# A minibinder against MutT

The target was the 8-oxo-dGTP pyrophosphatase MutT of Rhizobium wenxiniae.

Target sequence: MSILLITTRETRRWTIPKGWPIKGLKPHEVAQREAWEEAGAKGRAKRKPLGHFTYIKWLAGDEAVPACVAVHVMEVKHMKKNFPERGERRLDWVSPAEATRMVAEPDLQALFRKLEFRYSR

Starting binder: NLSEEDEYYQDYGADMEARLARRILRRNRGRMSPRLRRYMEVHIRLFERMSAGTATIADLRRQRRLYRALSPRDRALLDEAYDEEYGR

Predicted complex (target, then binder):
């Protein structure tokens, strides 16, 4: 099993595709759109969340606040070469163990372990 | 075929998470360790402060410190409790 990670645009930190709520879309539908826009990944996201994680959101002027993300699992059916944010981020397919070492958030690391446990049975 | 699992998400309301976590604590308190109960209380407070716009990075660091201290059994119970709520 491999997990798709991307780098953030500004700080180049490894994370999963993520985005803000979109009016008229359910949470898992937003997750599908963000995976497409940021990574060219097509697939179907599960409606039930895997969990959530918190991260540090940097604001202008060196201020930072906590932010939260609900995480949905999407089985990637197809990767496209041409997609909206092509070239803006690095992409990598990694094992759950590698993903855990690449991200900073402890609750996100725990979600990778949860995913591995759930889908290894 | 590229039928591999991908994780992604969207930011959701901190108020909703605080309410969810309160339900989890209420329904599972009797089988939680004292350490897990303390984590849940701090977690709920963090999300209430996020909802009110008053949360700080110190609040997050406190919650993370308690999370890292949870045993594997605590984490398994927590995961199970969240899954039960998501399935309702």
């Amino acid at each position: 099993m491999s997990i798709l990670l991307i780098t953030t645009r500004e700080t180049r930190r490894w994370t999963i595709p993520k985005g803000w709520p979109i009016k008229g879309l359910k949470p898992h539908e937003v997750a599908q759109r963000e995976a497409w826009e940021e990574a060219g990944a097509k697939g179907r996201a599960k409606r039930k969340p895997l969990g959530h994680f918190t991260y540090i959101k940097w604001l202008a002027g060196d201020e930072a606040v906590p932010a939260c993300v609900a995480v949905h699992v999407m089985e990637v059916k197809h990767m496209k070469k041409n997609f909206p944010e092509r070239g803006e981020r690095r992409l990598d397919w990694v094992s759950p163990a590698e993903a855990t070492r690449m991200v900073a958030e402890p609750d996100l690391q725990a979600l990778f372990r949860k995913l591995e446990f759930r889908y290894s049975r | 075929n590229l039928s591999e699992e991908d994780e992604y998400y969207q930011d959701y309301g901190a108020d909703m998470e605080a309410r969810l976590a309160r339900r989890i604590l209420r329904r599972n308190r009797g089988r939680m360790s004292p350490r897990l109960r303390r984590y849940m209380e701090v977690h709920i407070r963090l999300f209430e402060r996020m909802s009110a716009g008053t949360a700080t990075i110190a609040d997050l660091r406190r919650q993370r410190r308690l999370y890292r201290a949870l045993s594997p059994r605590d984490r398994a119970l927590l995961d199970e409790a969240y899954d039960e709520e998501y399935g309702r």

Every structure and binding outcome here came from prediction, and none from measurement.

## The binder's first helix

The first mutant was E5R+Y12M. The binder's Glu5 had packed against target Met1 and Tyr119, and its Tyr12 against target Cys68, Val69 and Ala70. Predicted binding improved, and this mutant became the parent. Arg5 only grazed the target, while Met12 kept just Ala70, so the contacts did not explain the gain.

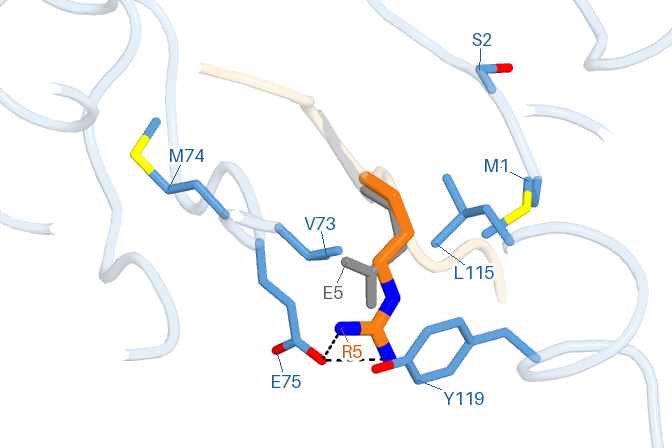
E5R near target Met1, Ser2, Met74 and Glu75, with the old side chain gray, the new one orange and target residues blue. The close-ups each come from a single predicted structure, whose polar contacts are dashed; the text counts only contacts that most of the models share.

R5G removed a side chain that had brushed target Ser2, Met74, Glu75 and Trp93. Modelled binding was diminished. Gly5 made similarly faint contacts, so the cost may have come from glycine's tendency to loosen helices.

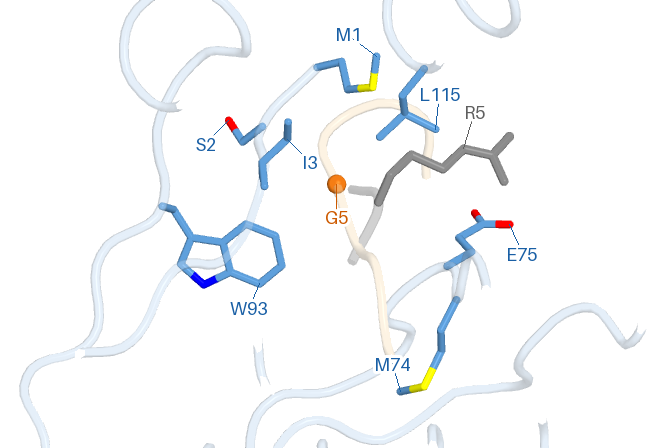
R5G near target Met1, Ser2, Ile3 and Met74.

In Y9F+I57P, the binder's Tyr9 had touched target Lys18, and its Ile57, in helix 3, had covered target Ile56, Ala64, Val65 and Pro66. The mutant was predicted to bind less readily. Phe9 hardly reached the target, Pro57 kept only Ile56 and Ala64, and binder Met50 lost target Cys68. Thinner hydrophobic packing was a plausible cause, though neither swap was tested alone.

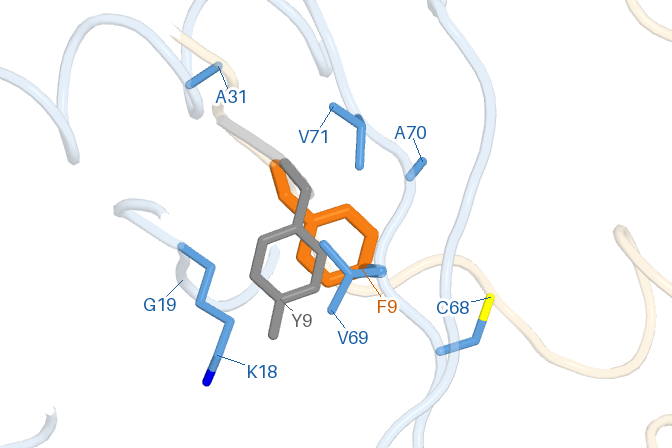
Y9F near target Lys18, Gly19 and Ala70.

E4I+D11Y+Y82T replaced the binder's Glu4, which skimmed target Ser2 and Glu75; Asp11, which lay against target Trp20 and shared a backbone hydrogen bond with Gly19; and Tyr82, which packed on target His52 from helix 4. One would expect weaker binding than the parent's. Ile4 met target Val76 and Tyr11 met Pro21, but Thr82 made no lasting contact. Losing the ring beside His52 or the backbone bond could have been responsible.

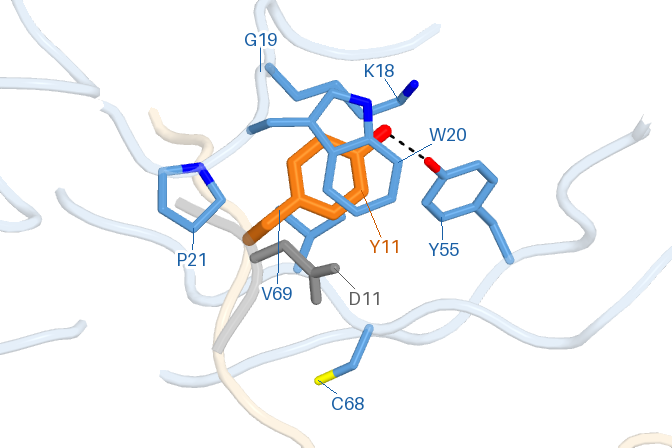
D11Y near target Gly19, Trp20 and Pro21.

## Charged positions across the interface

D83E lengthened a helix 4 side chain. The binder's Asp83 had formed salt bridges with target Lys114 and Arg118, and a hydrogen bond involving backbone with Lys48. The swap left a far weaker binder in the model. Glu83 kept both bridges, but the hydrogen bond vanished and the binder shifted, losing some contacts with target His52, Pro66 and Pro106. The extra methylene probably satisfied the charges at the expense of packing elsewhere.

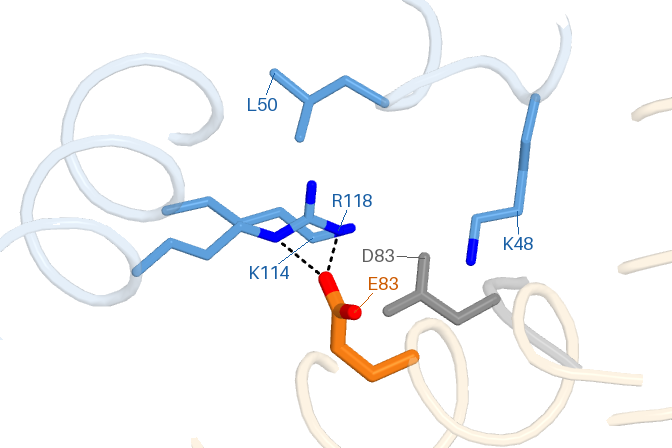
D83E beside target Lys48, Lys114 and Arg118.

R5E+Q10E+M50E introduced three acids. The binder's Arg5 had been marginal, but Gln10 had touched target Pro21, Pro27 and Val30 and hydrogen-bonded to Ala70 through the backbone. Met50, in helix 2, had packed on target Pro66, Ala67 and Cys68. The computed effect was a sharp reduction in binding. Glu5 and Glu10 largely disengaged, and Glu50 touched only target Val65 and Pro66. A carboxylate likely suited this nonpolar strand poorly, although the other swaps may have contributed.

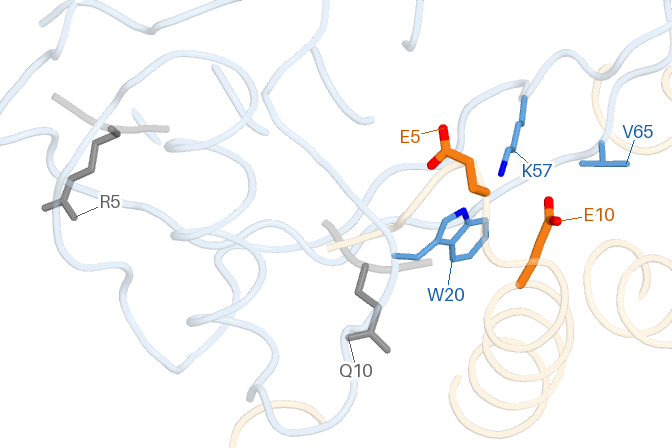
R5E and Q10E near target Trp20, Lys57 and Val65, with the old binder laid onto the new pose.

Y9E replaced the binder tyrosine that touched target Lys18. Predicted binding was essentially unchanged, and the parent stayed. Glu9 reached further target residues, including Ile16, Phe53 and Val71, and made a backbone hydrogen bond with Pro17. Additional modelled contacts in this region apparently counted for little.

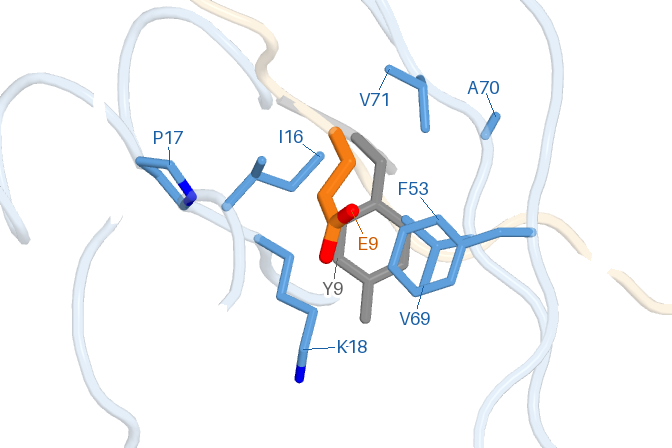
Y9E among target Ile16, Pro17, Lys18, Phe53 and Val71.

## The target's helical face and the Trp20 loop

Y67I changed a residue of binder helix 3 that rested on target Pro106 and Asp107. Modelled binding was enhanced, and the swap was carried forward. Ile67 kept both partners while the binder repositioned, bringing its Arg75 onto target Ala110 and its Asp6 into a salt bridge with target Lys57. The smaller hydrophobic side chain may have let the helices settle more comfortably.

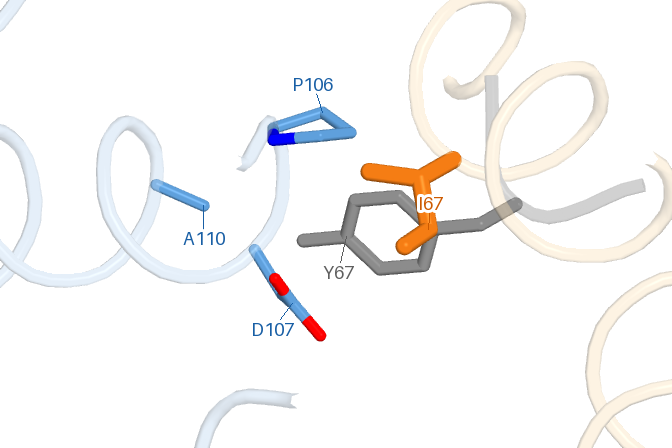
Y67I against target Pro106, Asp107 and Ala110.

L2M+D6N+Y8H altered helix 1. The binder's Leu2 had packed on target Ile16 and Val71, Asp6 had touched target Trp20 and paired with Lys57, and Tyr8 had no stable partner. The mutant was predicted to bind more readily and became the parent. The pose moved again: Met2 grazed Trp20, Asn6 stayed on it without the salt bridge, and His8 remained free. These sparser contacts offered no explanation.

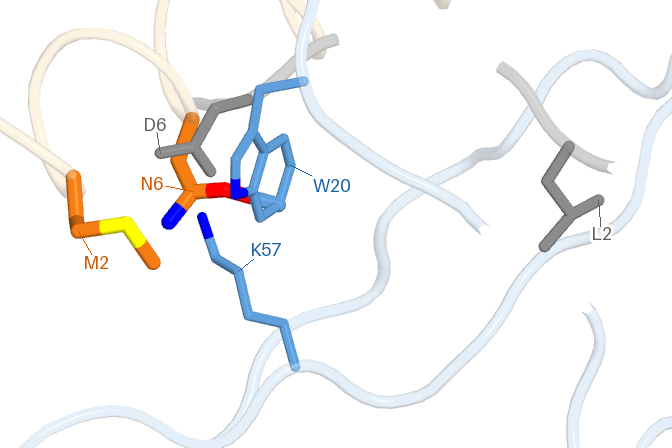
L2M and D6N near target Trp20 and Lys57, with the old binder laid onto the new pose.

D79M removed a helix 4 acid that lay against target Lys114. One would expect this mutant to bind far more weakly. Met79 still touched Lys114, but binder Arg75 now sat close to target Arg113, and some contacts with target His52, Thr54 and Pro66 disappeared. The aspartate had probably helped offset the positive charge gathered here.

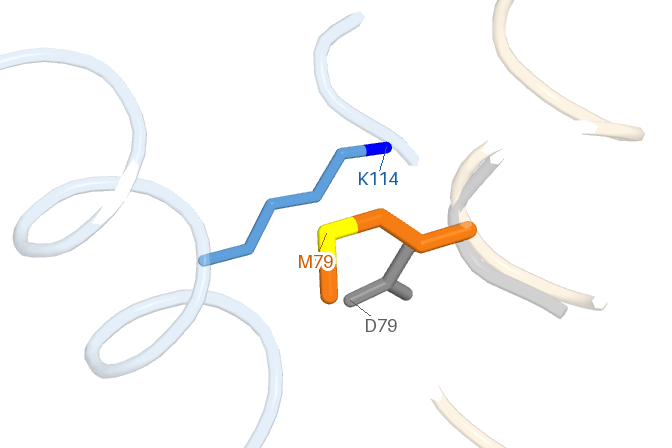
D79M beside target Lys114.

In F47H+R68Q+R75I, the binder's Phe47 had packed on target His52 and Cys68, Arg68 on target Pro106, and Arg75 on target Ala110. The swaps left a weaker binder by prediction. His47 kept only Cys68, Gln68 stayed on Pro106, and Ile75 lost touch. The pose shifted, taking binder Ile67 off Pro106. A smaller, more polar ring at position 47 may have packed less well, but its share could not be separated.

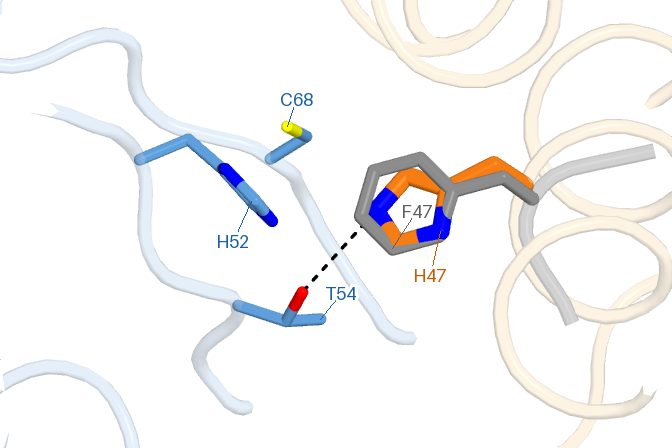
F47H near target His52, Thr54 and Cys68.

## Around the target's central strands

E17N shortened and neutralized a helix 1 side chain that packed against target His52 and hydrogen-bonded to it. The modelled effect was a steep drop in binding. Asn17 merely brushed target Cys68, while binder Met50 lost target Thr54 and binder Ile57 lost target Pro66. Glutamate's reach, and perhaps its charge, seemed to help hold the neighboring packing in place.

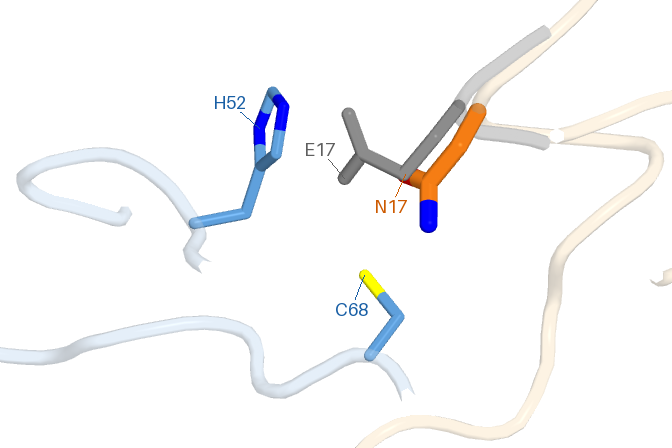
E17N near target His52 and Cys68.

N6H replaced the binder asparagine resting on target Trp20. Predicted binding stayed about the same, and the swap was not kept. His6 lay against target Pro17, Ala35 and Met74 instead, suggesting that this end of helix 1 had no strongly preferred site.

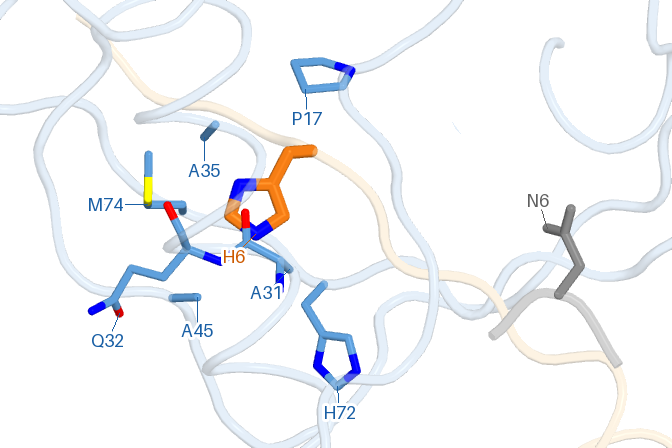
N6H near target Pro17, Ala35 and Met74, with the old binder laid onto the new pose.

N6Y+M50R changed that same asparagine along with the binder's Met50, which now spanned target Thr54, Pro66, Ala67 and Cys68. Computed binding was greatly diminished. No reliable pose emerged, so new contacts could not be read. Since position 6 had tolerated several residues, the charge at position 50 was the likelier cause.

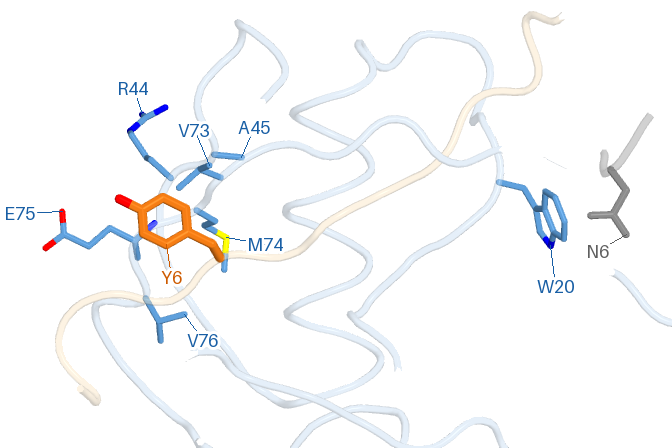
N6Y near target Trp20, Ala45 and Met74, with the mutant laid onto the parent's pose.

In Y9F+M50K+I57P, the binder's Tyr9 had touched target Trp20 and Val69, while Met50 and Ile57 together covered the target strand from Ala64 to Cys68. The mutant was predicted to bind far less readily. Again the binder could not be placed with confidence. Every charged replacement of Met50 had fared poorly, consistent with a need for nonpolar packing, though each came with other swaps.

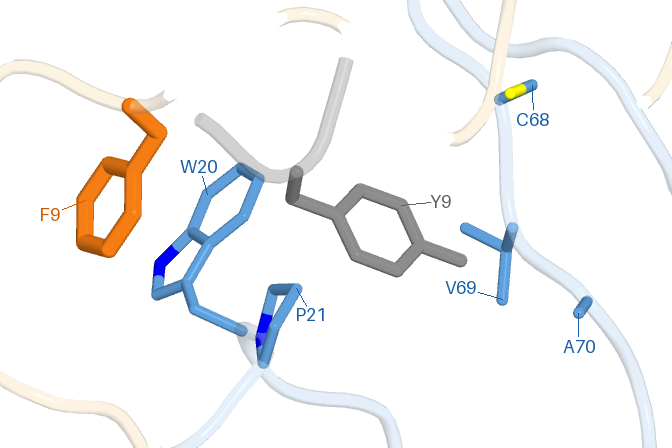
Y9F near target Trp20, Pro21 and Val69, with the mutant laid onto the parent's pose.

H43N replaced a helix 2 histidine that packed against target His52 and hydrogen-bonded to it. One would expect tighter binding, and this mutant became the parent. Asn43 scarcely touched His52, and the pose shifted. The lost contacts did not explain the gain, although a smaller residue may have eased crowding beside the binder's Glu17, Phe47 and Tyr82.

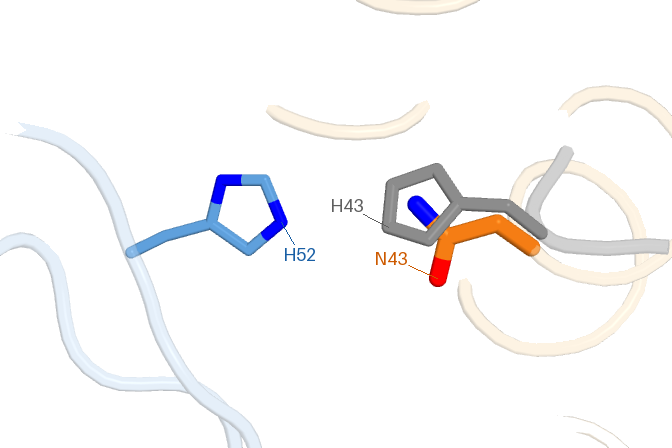
H43N beside target His52.

M2L+N6D+L60F restored two starting residues at binder positions that now lacked stable contacts, and enlarged Leu60, which packed on target Thr54 and Pro66 from helix 3. The swaps left a much weaker binder in the model. Leu2 met target Lys18 and Val69, Asp6 met Trp20, and Phe60 added Tyr55 and Ile56. However, the binder moved and its Ile57 lost target Val65. The ring may have been too bulky, though the reversions could also have mattered.

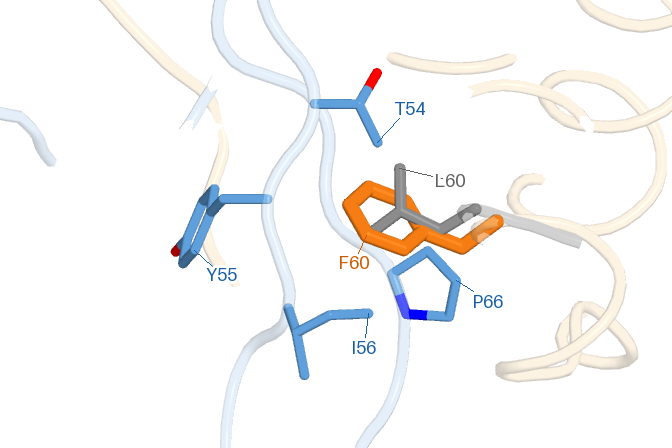
L60F against target Thr54, Tyr55, Ile56 and Pro66.

## The interface as a whole

The best design carried L2M+E5R+D6N+Y8H+Y12M+H43N+Y67I. It was predicted to bind far better than the starting binder, with a confidently modelled interface.

Final binder: NMSERNEHYQDMGADMEARLARRILRRNRGRMSPRLRRYMEVNIRLFERMSAGTATIADLRRQRRLIRALSPRDRALLDEAYDEEYGR

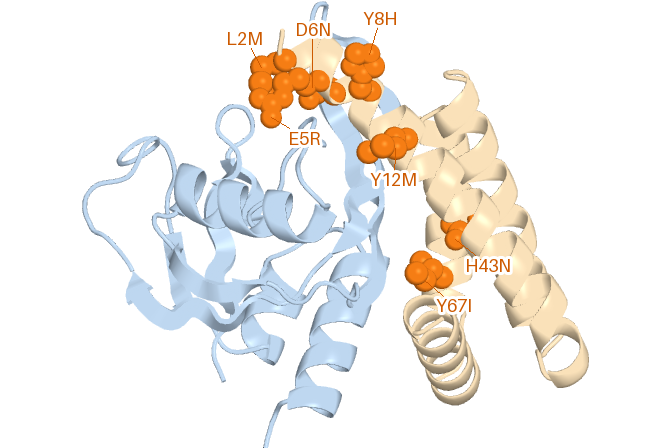
The final complex, with the target pale blue, the binder pale orange and side chains differing from the start as orange spheres.

The predictions favored a hydrophobic core on the target's strands, supplied by the binder's Leu46, Phe47, Met50, Ile57 and Leu60 around target Thr54, Pro66 and Cys68. Mutants with a charge at position 50, proline at 57, histidine at 47 or phenylalanine at 60 all fared worse, though always alongside other swaps.

Single swaps gave clearer guidance. Near target His52, the models preferred the binder's long, acidic Glu17 and small Asn43, with Tyr82 retained alongside. Against target Pro106, they preferred isoleucine to tyrosine at binder position 67. Target Lys114 and Arg118 were best met by the binder's Asp79 and Asp83, so removing the first charge or lengthening the second side chain was best avoided. The start of helix 1 was more tolerant, apart from glycine at position 5. Overall, the predictions favored side chains that kept the core seated over those that simply added contacts.